The target is the transcriptional regulator with XRE-family HTH domain from Negativicutes, and the binder is a minibinder of 87 residues.

Target sequence: MAIHIDNKLLGIKISYYRKRKGYTQYQLAERINISQSYMAKIECGFLSNCVSLGVLNNIANELEVSIDKLISLD
Starting binder sequence, the first parent sequence: SLKKTLKGALIFMVKAAGSKGKDLAKKIVKEALKLLSEEEEVTKEAFEKIRKFLLDKLANSPEYTEELETIFKNQLDDFEIVLSRNQ

Predicted starting complex, target first:
Amino acid sequence: MAIHIDNKLLGIKISYYRKRKGYTQYQLAERINISQSYMAKIECGFLSNCVSLGVLNNIANELEVSIDKLISLD
Amino acid sequence: SLKKTLKGALIFMVKAAGSKGKDLAKKIVKEALKLLSEEEEVTKEAFEKIRKFLLDKLANSPEYTEELETIFKNQLDDFEIVLSRNQ
Repeated sequence: MAIHIDNKLLGIKISYYRKRKGYTQYQLAERINISQSYMAKIECGFLSNCVSLGVLNNIANELEVSIDKLISLD
Repeated sequence: SLKKTLKGALIFMVKAAGSKGKDLAKKIVKEALKLLSEEEEVTKEAFEKIRKFLLDKLANSPEYTEELETIFKNQLDDFEIVLSRNQ
């Protein structure tokens, strides 16, 4: 069963929850050990291979939101 | 300093821009850096002037893209977080 992830919507949601948590892109990227440039690409949704499950899980944990909320199409 | 931090955010807008938006980002950021150089310190009023300049120039460009707008807004929002912490 394929799970469809909308990368643009995912990026929008990550940006929303990150700003609510008070993290800059640099700060979140540093906490989850990815580059600021890669964080920016994730949030823009325009240069995506699929975000790895590991990276997605780390983002969810740092932002204290469920993966389901991040990947939901709703 | 706040000035160095904002300069870094502006430069990152160019670095993060994709090849299609890079020339436009360079043009707009060059002017924004000039405006920033004229400020002794980055007050909220000075920042709002620079934010308005960046977003107005982008919105009125025939080379506008949603992706470049997202890059600009994210960096400006991040700086606003830093600014509020230094008030």

The structures here are computed models, and every effect on binding is likewise a computed score of the interface, not the result of an experiment.

Q: Does the E67H variant retain less affinity for the target than the parent sequence? E67 sits on the binder's helix 4, where its side chain packs against F46, in a loop of the target.

A: Yes, it is predicted to retain less. The model gives no reliable placement for H67, so its new contacts can't be read. One plausible reason is the loss of a negative charge, since the target surface around this helix carries several lysines and arginines. The parent sequence stays as it was.

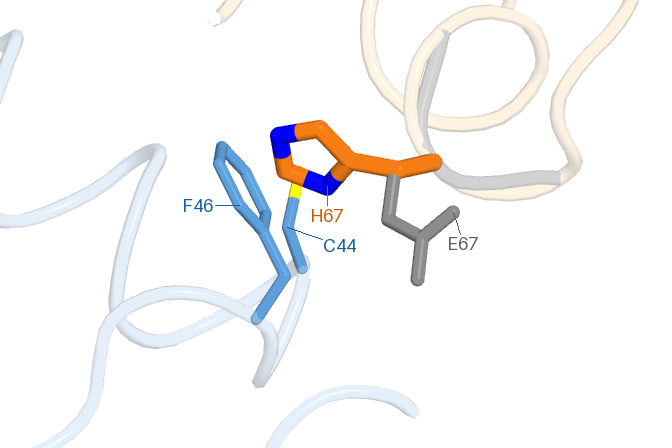
E67H, with the old side chain in gray, the new one in orange and the target's C44 and F46 in blue. The close-ups each come from a single predicted structure, whose polar contacts are dashed; the text follows the consensus of the predictions, so the two can differ.

Q: Does F12I make this binder a better binder? F12 is on helix 1 of the binder, and its ring packs against the target's Q36, S37 and A40.

A: No, a worse one, according to the prediction. I12 has no dependable position in the model. Isoleucine is also hydrophobic, so greasiness alone seems not to be enough here; the likely loss is the broad, flat aromatic ring. F12 is kept.

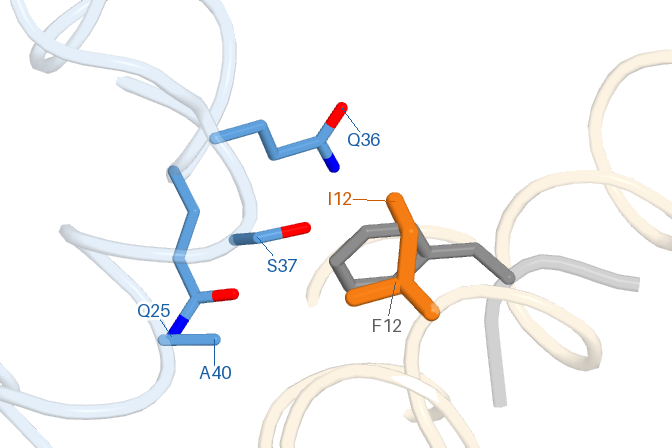
F12I, shown with the target's Q25, Q36, S37 and A40.

Q: How does A16Y alter the way the binder recognises the target? A16 lies one helical turn beyond F12 on helix 1, and its small side chain makes only marginal contact with the target's F46.

A: Predicted recognition worsens. The modelled position of Y16 is too uncertain to say what it touches. Tyrosine is far bulkier than alanine, so a plausible reading is that the large side chain is hard to accommodate where a small one sat. The parent sequence is unchanged.

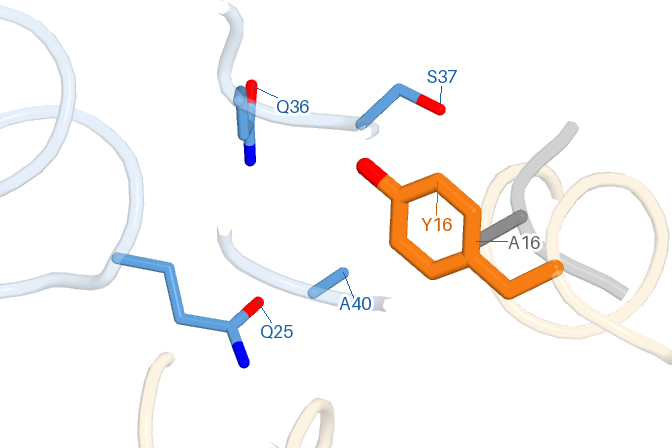
A16Y, shown with the target's Q25, Q36, S37 and A40.

Q: We are trying to decide which designs to keep, so may I ask whether the F12Y variant of the binder should bind the target worse than the parent sequence? This substitution keeps an aromatic ring at the position that packs on the target's Q36, S37 and A40, and adds a hydroxyl group.

A: Yes, worse than the parent sequence, by prediction. Y12 isn't placed with confidence, so no contacts can be assigned to it. Since the ring is retained, the added polar hydroxyl is the likeliest culprit, perhaps because it is poorly accommodated in a packed contact. F12 remains.

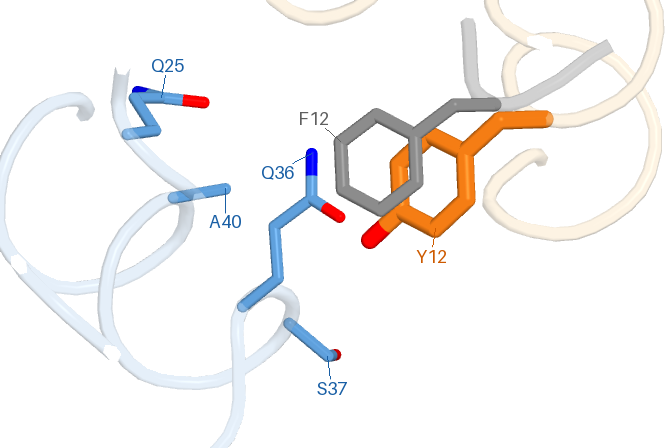
F12Y, shown with the target's Q25, Q36, S37 and A40.

Q: For the T70I variant, indicate the direction of any change in binding to the target. T70 is on helix 4 of the binder and packs against C44, at a helical part of the target.

A: Strongly upward: binding is predicted to improve by a large margin. I70 packs against the same residue, C44, so the list of partners doesn't change. What changes is the side chain, which is larger and fully hydrophobic where threonine carries a hydroxyl, and that probably suits a contact with C44 better. T70I is carried forward, and the parent sequence now has I70.

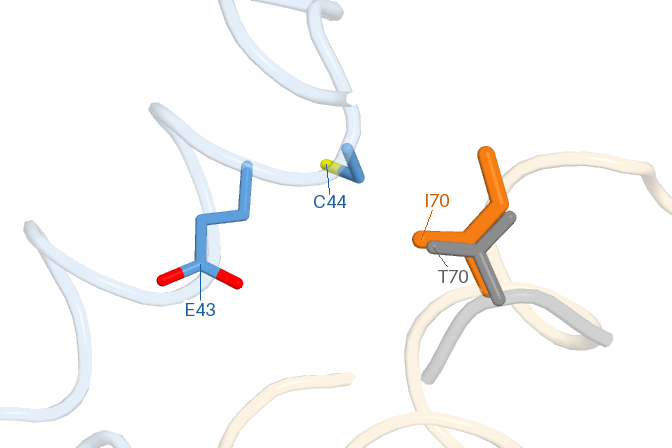
T70I, shown with the target's E43 and C44.

Q: Does the Q75N variant retain less affinity for the target than the parent sequence? Q75, on helix 4, hydrogen-bonds to the target's Q25. Asparagine has the same amide group on a side chain one carbon shorter.

A: Yes, it is predicted to retain much less. N75 has no trustworthy placement, so whether any bond to Q25 survives is unknown. As the chemical group is the same, the shorter reach is the natural suspect. Q75 stays.

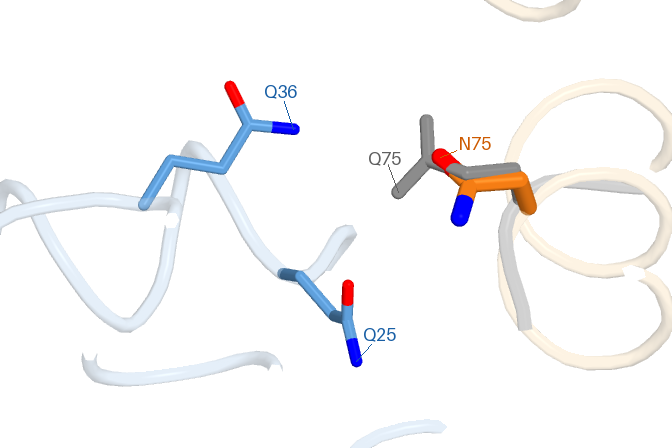
Q75N, shown with the target's Q25 and Q36.

Q: Does D77E make this binder a better binder? D77, on helix 4, packs against the target's K19 and forms a salt bridge with it. Glutamate keeps the negative charge and adds one carbon of length.

A: No, a much worse one, the model predicts. E77 can't be located with confidence here. The charge is conserved, so the extra length is the obvious difference, and it may fit less well beside K19. The parent sequence keeps D77.

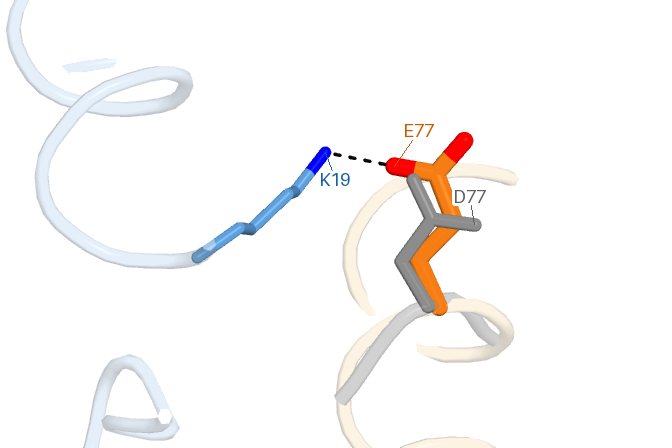
D77E, shown with the target's K19.

Q: How does F12T alter the way the binder recognises the target? The aromatic ring that packs on the target's Q36, S37 and A40 gives way to a small side chain with a hydroxyl group.

A: Recognition is predicted to worsen severely. The model leaves the pose of T12 unsettled. Threonine offers far less hydrophobic surface than phenylalanine, which would plausibly weaken the packing on this patch. F12 is retained.

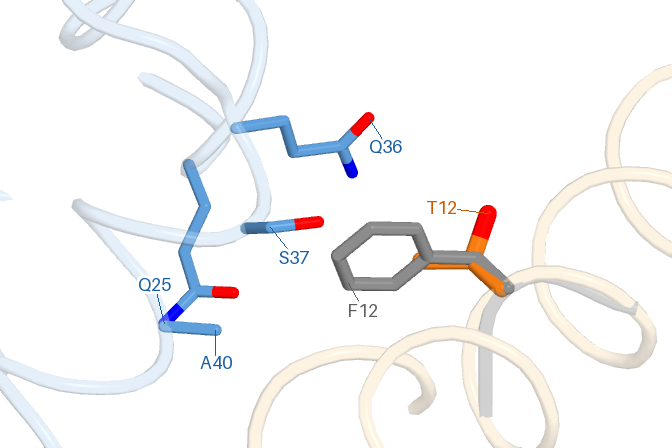
F12T, shown with the target's Q25, Q36, S37 and A40.

Q: We are still choosing designs, so may I ask whether the E66L variant should bind the target worse than the parent sequence? E66, on helix 4, forms a salt bridge with the target's K8, and leucine is a hydrophobic residue with no charge.

A: Yes, much worse than the parent sequence, by prediction. L66 isn't confidently placed, but leucine cannot form a salt bridge with K8 wherever it sits, and that loss is the likely reason. E66 stays in the parent sequence.

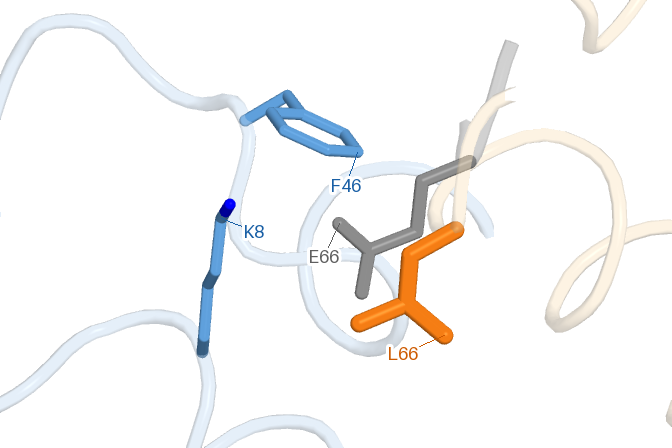
E66L, shown with the target's K8 and F46.

Q: For the I81M variant, indicate the direction of any change in binding to the target. I81 is near the end of helix 4 and packs against G22, in a loop of the target.

A: Upward: binding is predicted to improve. M81 still packs on G22 and now also on T24 in the same loop, while the binder's N74 gains a hydrogen bond to the target's E43. Methionine's longer, more flexible side chain probably helps it cover more of the loop. I81M is carried forward, so the parent sequence now has both I70 and M81.

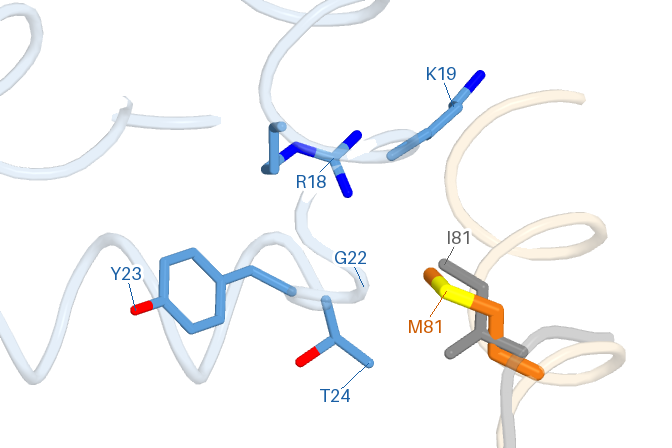
I81M, shown with the target's R18, K19, G22, Y23 and T24.

Q: Does the A16E + D23G variant retain less affinity for the target than the parent sequence? A16, on helix 1, makes only slight contact with the target's A40. D23, on helix 2, has no steady contact with the target.

A: No, it is predicted to retain about the same. That is curious, because E16 packs on S37, hydrogen-bonds to it and forms a salt bridge with K41, and M81 now also packs on Y23. G23 touches nothing on the target. The new contacts may be offset by some cost, either at E16 itself or from D23G, but the pair can't be separated. Neither substitution is carried forward.

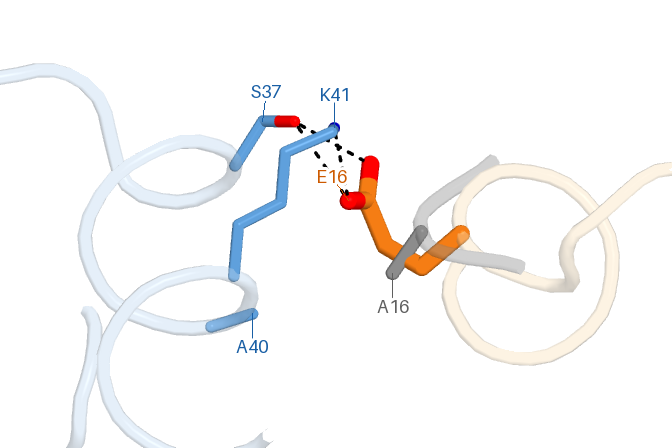
A16E, from the variant that also carries D23G, shown with the target's S37, A40 and K41.

Q: Does F12V + R85N make this binder a better binder? F12 packs on the target's Q36, S37 and A40. R85, close to the end of helix 4, uses its side chain to hydrogen-bond to the backbone of the target's G22.

A: No, a much worse one in the prediction. Neither V12 nor N85 has a reliable pose. Valine lacks the aromatic ring and asparagine is shorter than arginine, so either change could contribute, and this variant doesn't say how much each does. Both original residues stay.

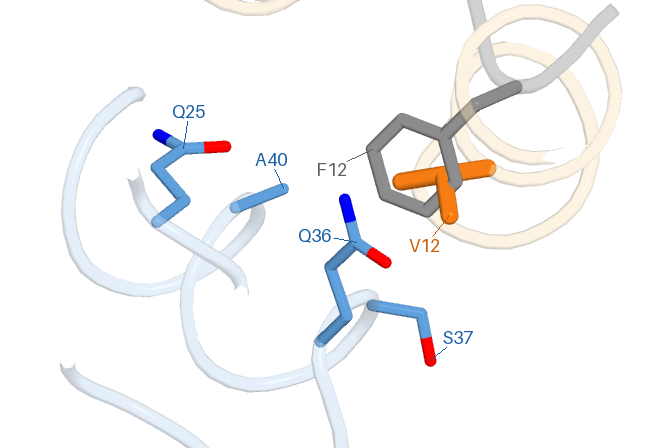
F12V, from the variant that also carries R85N, shown with the target's Q25, Q36, S37 and A40.

Q: How does D77E alter the way the binder recognises the target, now that the parent sequence has I70 and M81? D77 still packs on the target's K19 and forms its salt bridge there.

A: Predicted recognition worsens, even in this new setting. This time E77 is clearly placed, and it keeps both the packing and the salt bridge with K19. Elsewhere, the binder's E66 begins to pack on F46, but N74 loses its hydrogen bond to E43. That lost bond may be part of the cost, with the longer side chain slightly shifting its surroundings. D77 is kept.

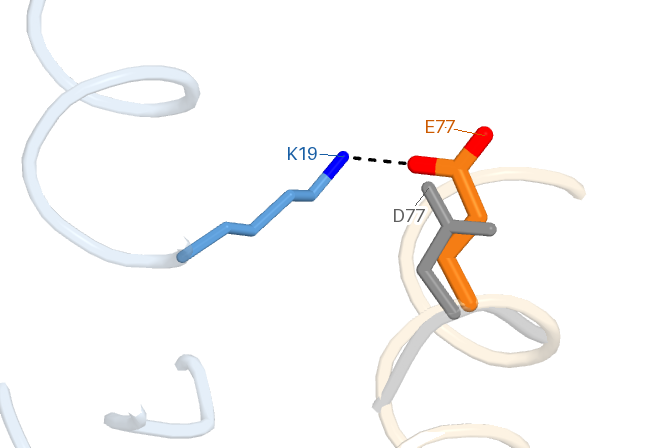
D77E in the parent sequence with I70 and M81, shown with the target's K19.

Q: May I ask, as we decide what to keep, whether the D78P variant should bind the target worse than the parent sequence? D78, on helix 4, forms a salt bridge with the target's R18, packs on T24 and uses its side chain to hydrogen-bond to the backbone of Q25.

A: Yes, much worse than the parent sequence, by prediction. P78 has no dependable pose. Proline has neither a charge for R18 nor a side-chain group able to hydrogen-bond, so losing those interactions is a likely cause. D78 remains.

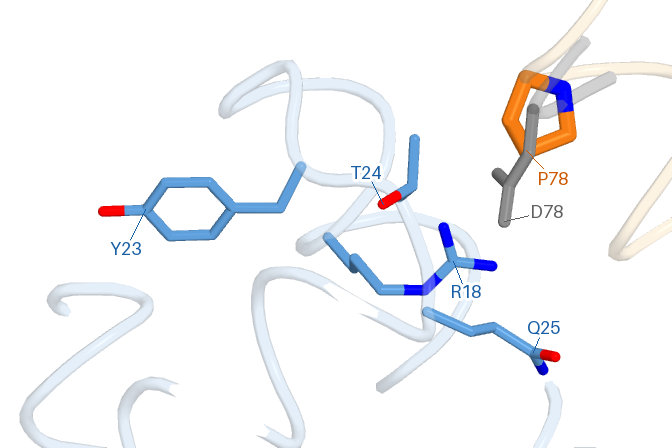
D78P, shown with the target's R18, Y23, T24 and Q25.

Q: For the F12Y + Q75T variant, indicate the direction of any change in binding to the target. F12 packs on the target's Q36, S37 and A40, and Q75 hydrogen-bonds to Q25.

A: Sharply downward: binding is predicted to deteriorate a great deal. The model is unsure of both Y12 and T75. F12Y alone was already predicted to be worse in an earlier parent sequence, and threonine is shorter than glutamine and lacks its amide, so both may contribute; their shares remain unknown. The parent sequence holds on to F12 and Q75.

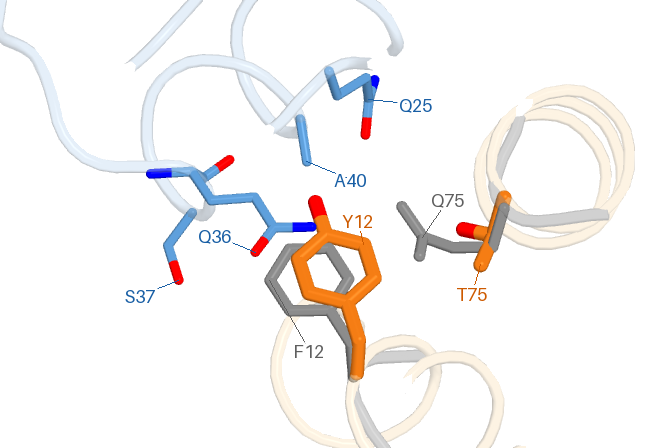
F12Y + Q75T, shown with the target's Q25, Q36, S37 and A40.

Q: Does the I11E + K27R variant retain less affinity for the target than the parent sequence? I11 is on helix 1 and K27 on helix 2, and neither has a steady contact with the target.

A: No, it is predicted to hold more. E11 and R27 don't touch the target steadily either, so the contacts don't explain the gain. An indirect effect through the binder itself is possible, but nothing here shows it, or which substitution matters. Both are carried forward together, joining I70 and M81 in the parent sequence.

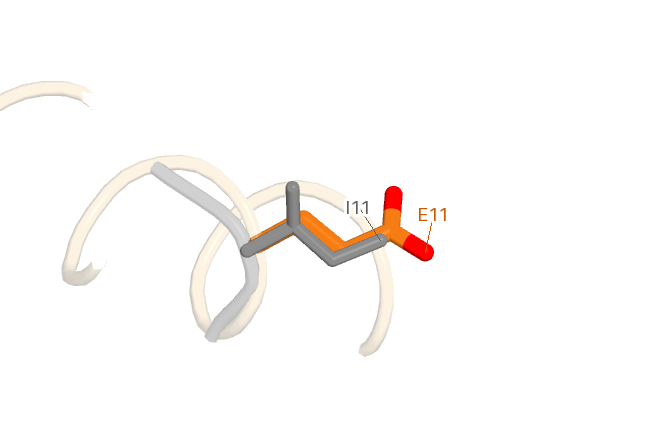
I11E, from the variant that also carries K27R, with no target residue close enough to be drawn.

Q: Does E67H make this binder a better binder in the updated parent sequence? E67 now packs on the target's C44 as well as F46.

A: No, a far worse one, the prediction says. H67 is placed with confidence and packs on the same two residues, so the contacts alone don't account for the drop. The charge offers a possible reason: glutamate is negative, histidine is not, and the target has basic residues nearby. E67 stays.

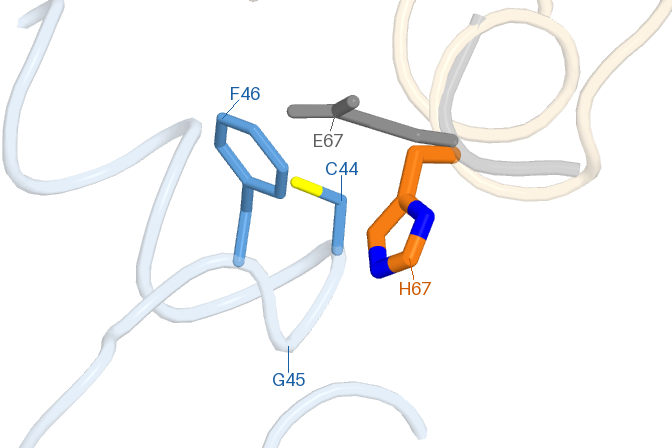
E67H in the updated parent sequence, shown with the target's C44, G45 and F46.

The overall best design is therefore the parent sequence carrying T70I, I81M, I11E and K27R, which is predicted to bind far better than the starting binder.

Final binder sequence: SLKKTLKGALEFMVKAAGSKGKDLAKRIVKEALKLLSEEEEVTKEAFEKIRKFLLDKLANSPEYTEELEIIFKNQLDDFEMVLSRNQ

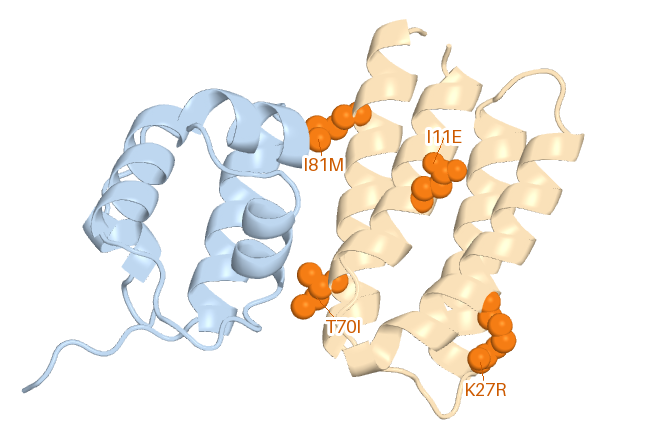
The whole final complex, with the target in pale blue, the binder in pale orange and the side chains that differ from the start as orange spheres.

What does this target want from a binder? The predictions favor one helix that carries most of the interface, helix 4, supported by a single aromatic anchor on helix 1. That anchor is F12, against Q36, S37 and A40. Isoleucine, tyrosine and threonine each fare worse there alone, and variants containing valine or tyrosine alongside a second substitution do too, so the position appears to need a plain phenylalanine ring.

Along helix 4, the predictions favor acidic side chains facing the target's basic residues: E66 for K8, D77 for K19 and D78 for R18. Charge alone is not enough, since glutamate at 77 scores worse in both parent sequences tried, even when its salt bridge is kept. E67 is also best left as glutamate, though its packing contacts don't show why. At 75, glutamine's length and amide seem to matter for meeting Q25.

Hydrophobic side chains are favored at two places on this helix: isoleucine at 70, against C44, and methionine at 81, over G22 and T24. What to avoid is a neutral residue in place of E66 or D78, a shortened Q75, or a bulky tyrosine at 16. A glutamate at 16 gains contacts but no predicted benefit, at least alongside D23G. R85 was changed only together with F12, so its own importance stays open. So does the separate value of E11 and R27, which help as a pair without touching the target.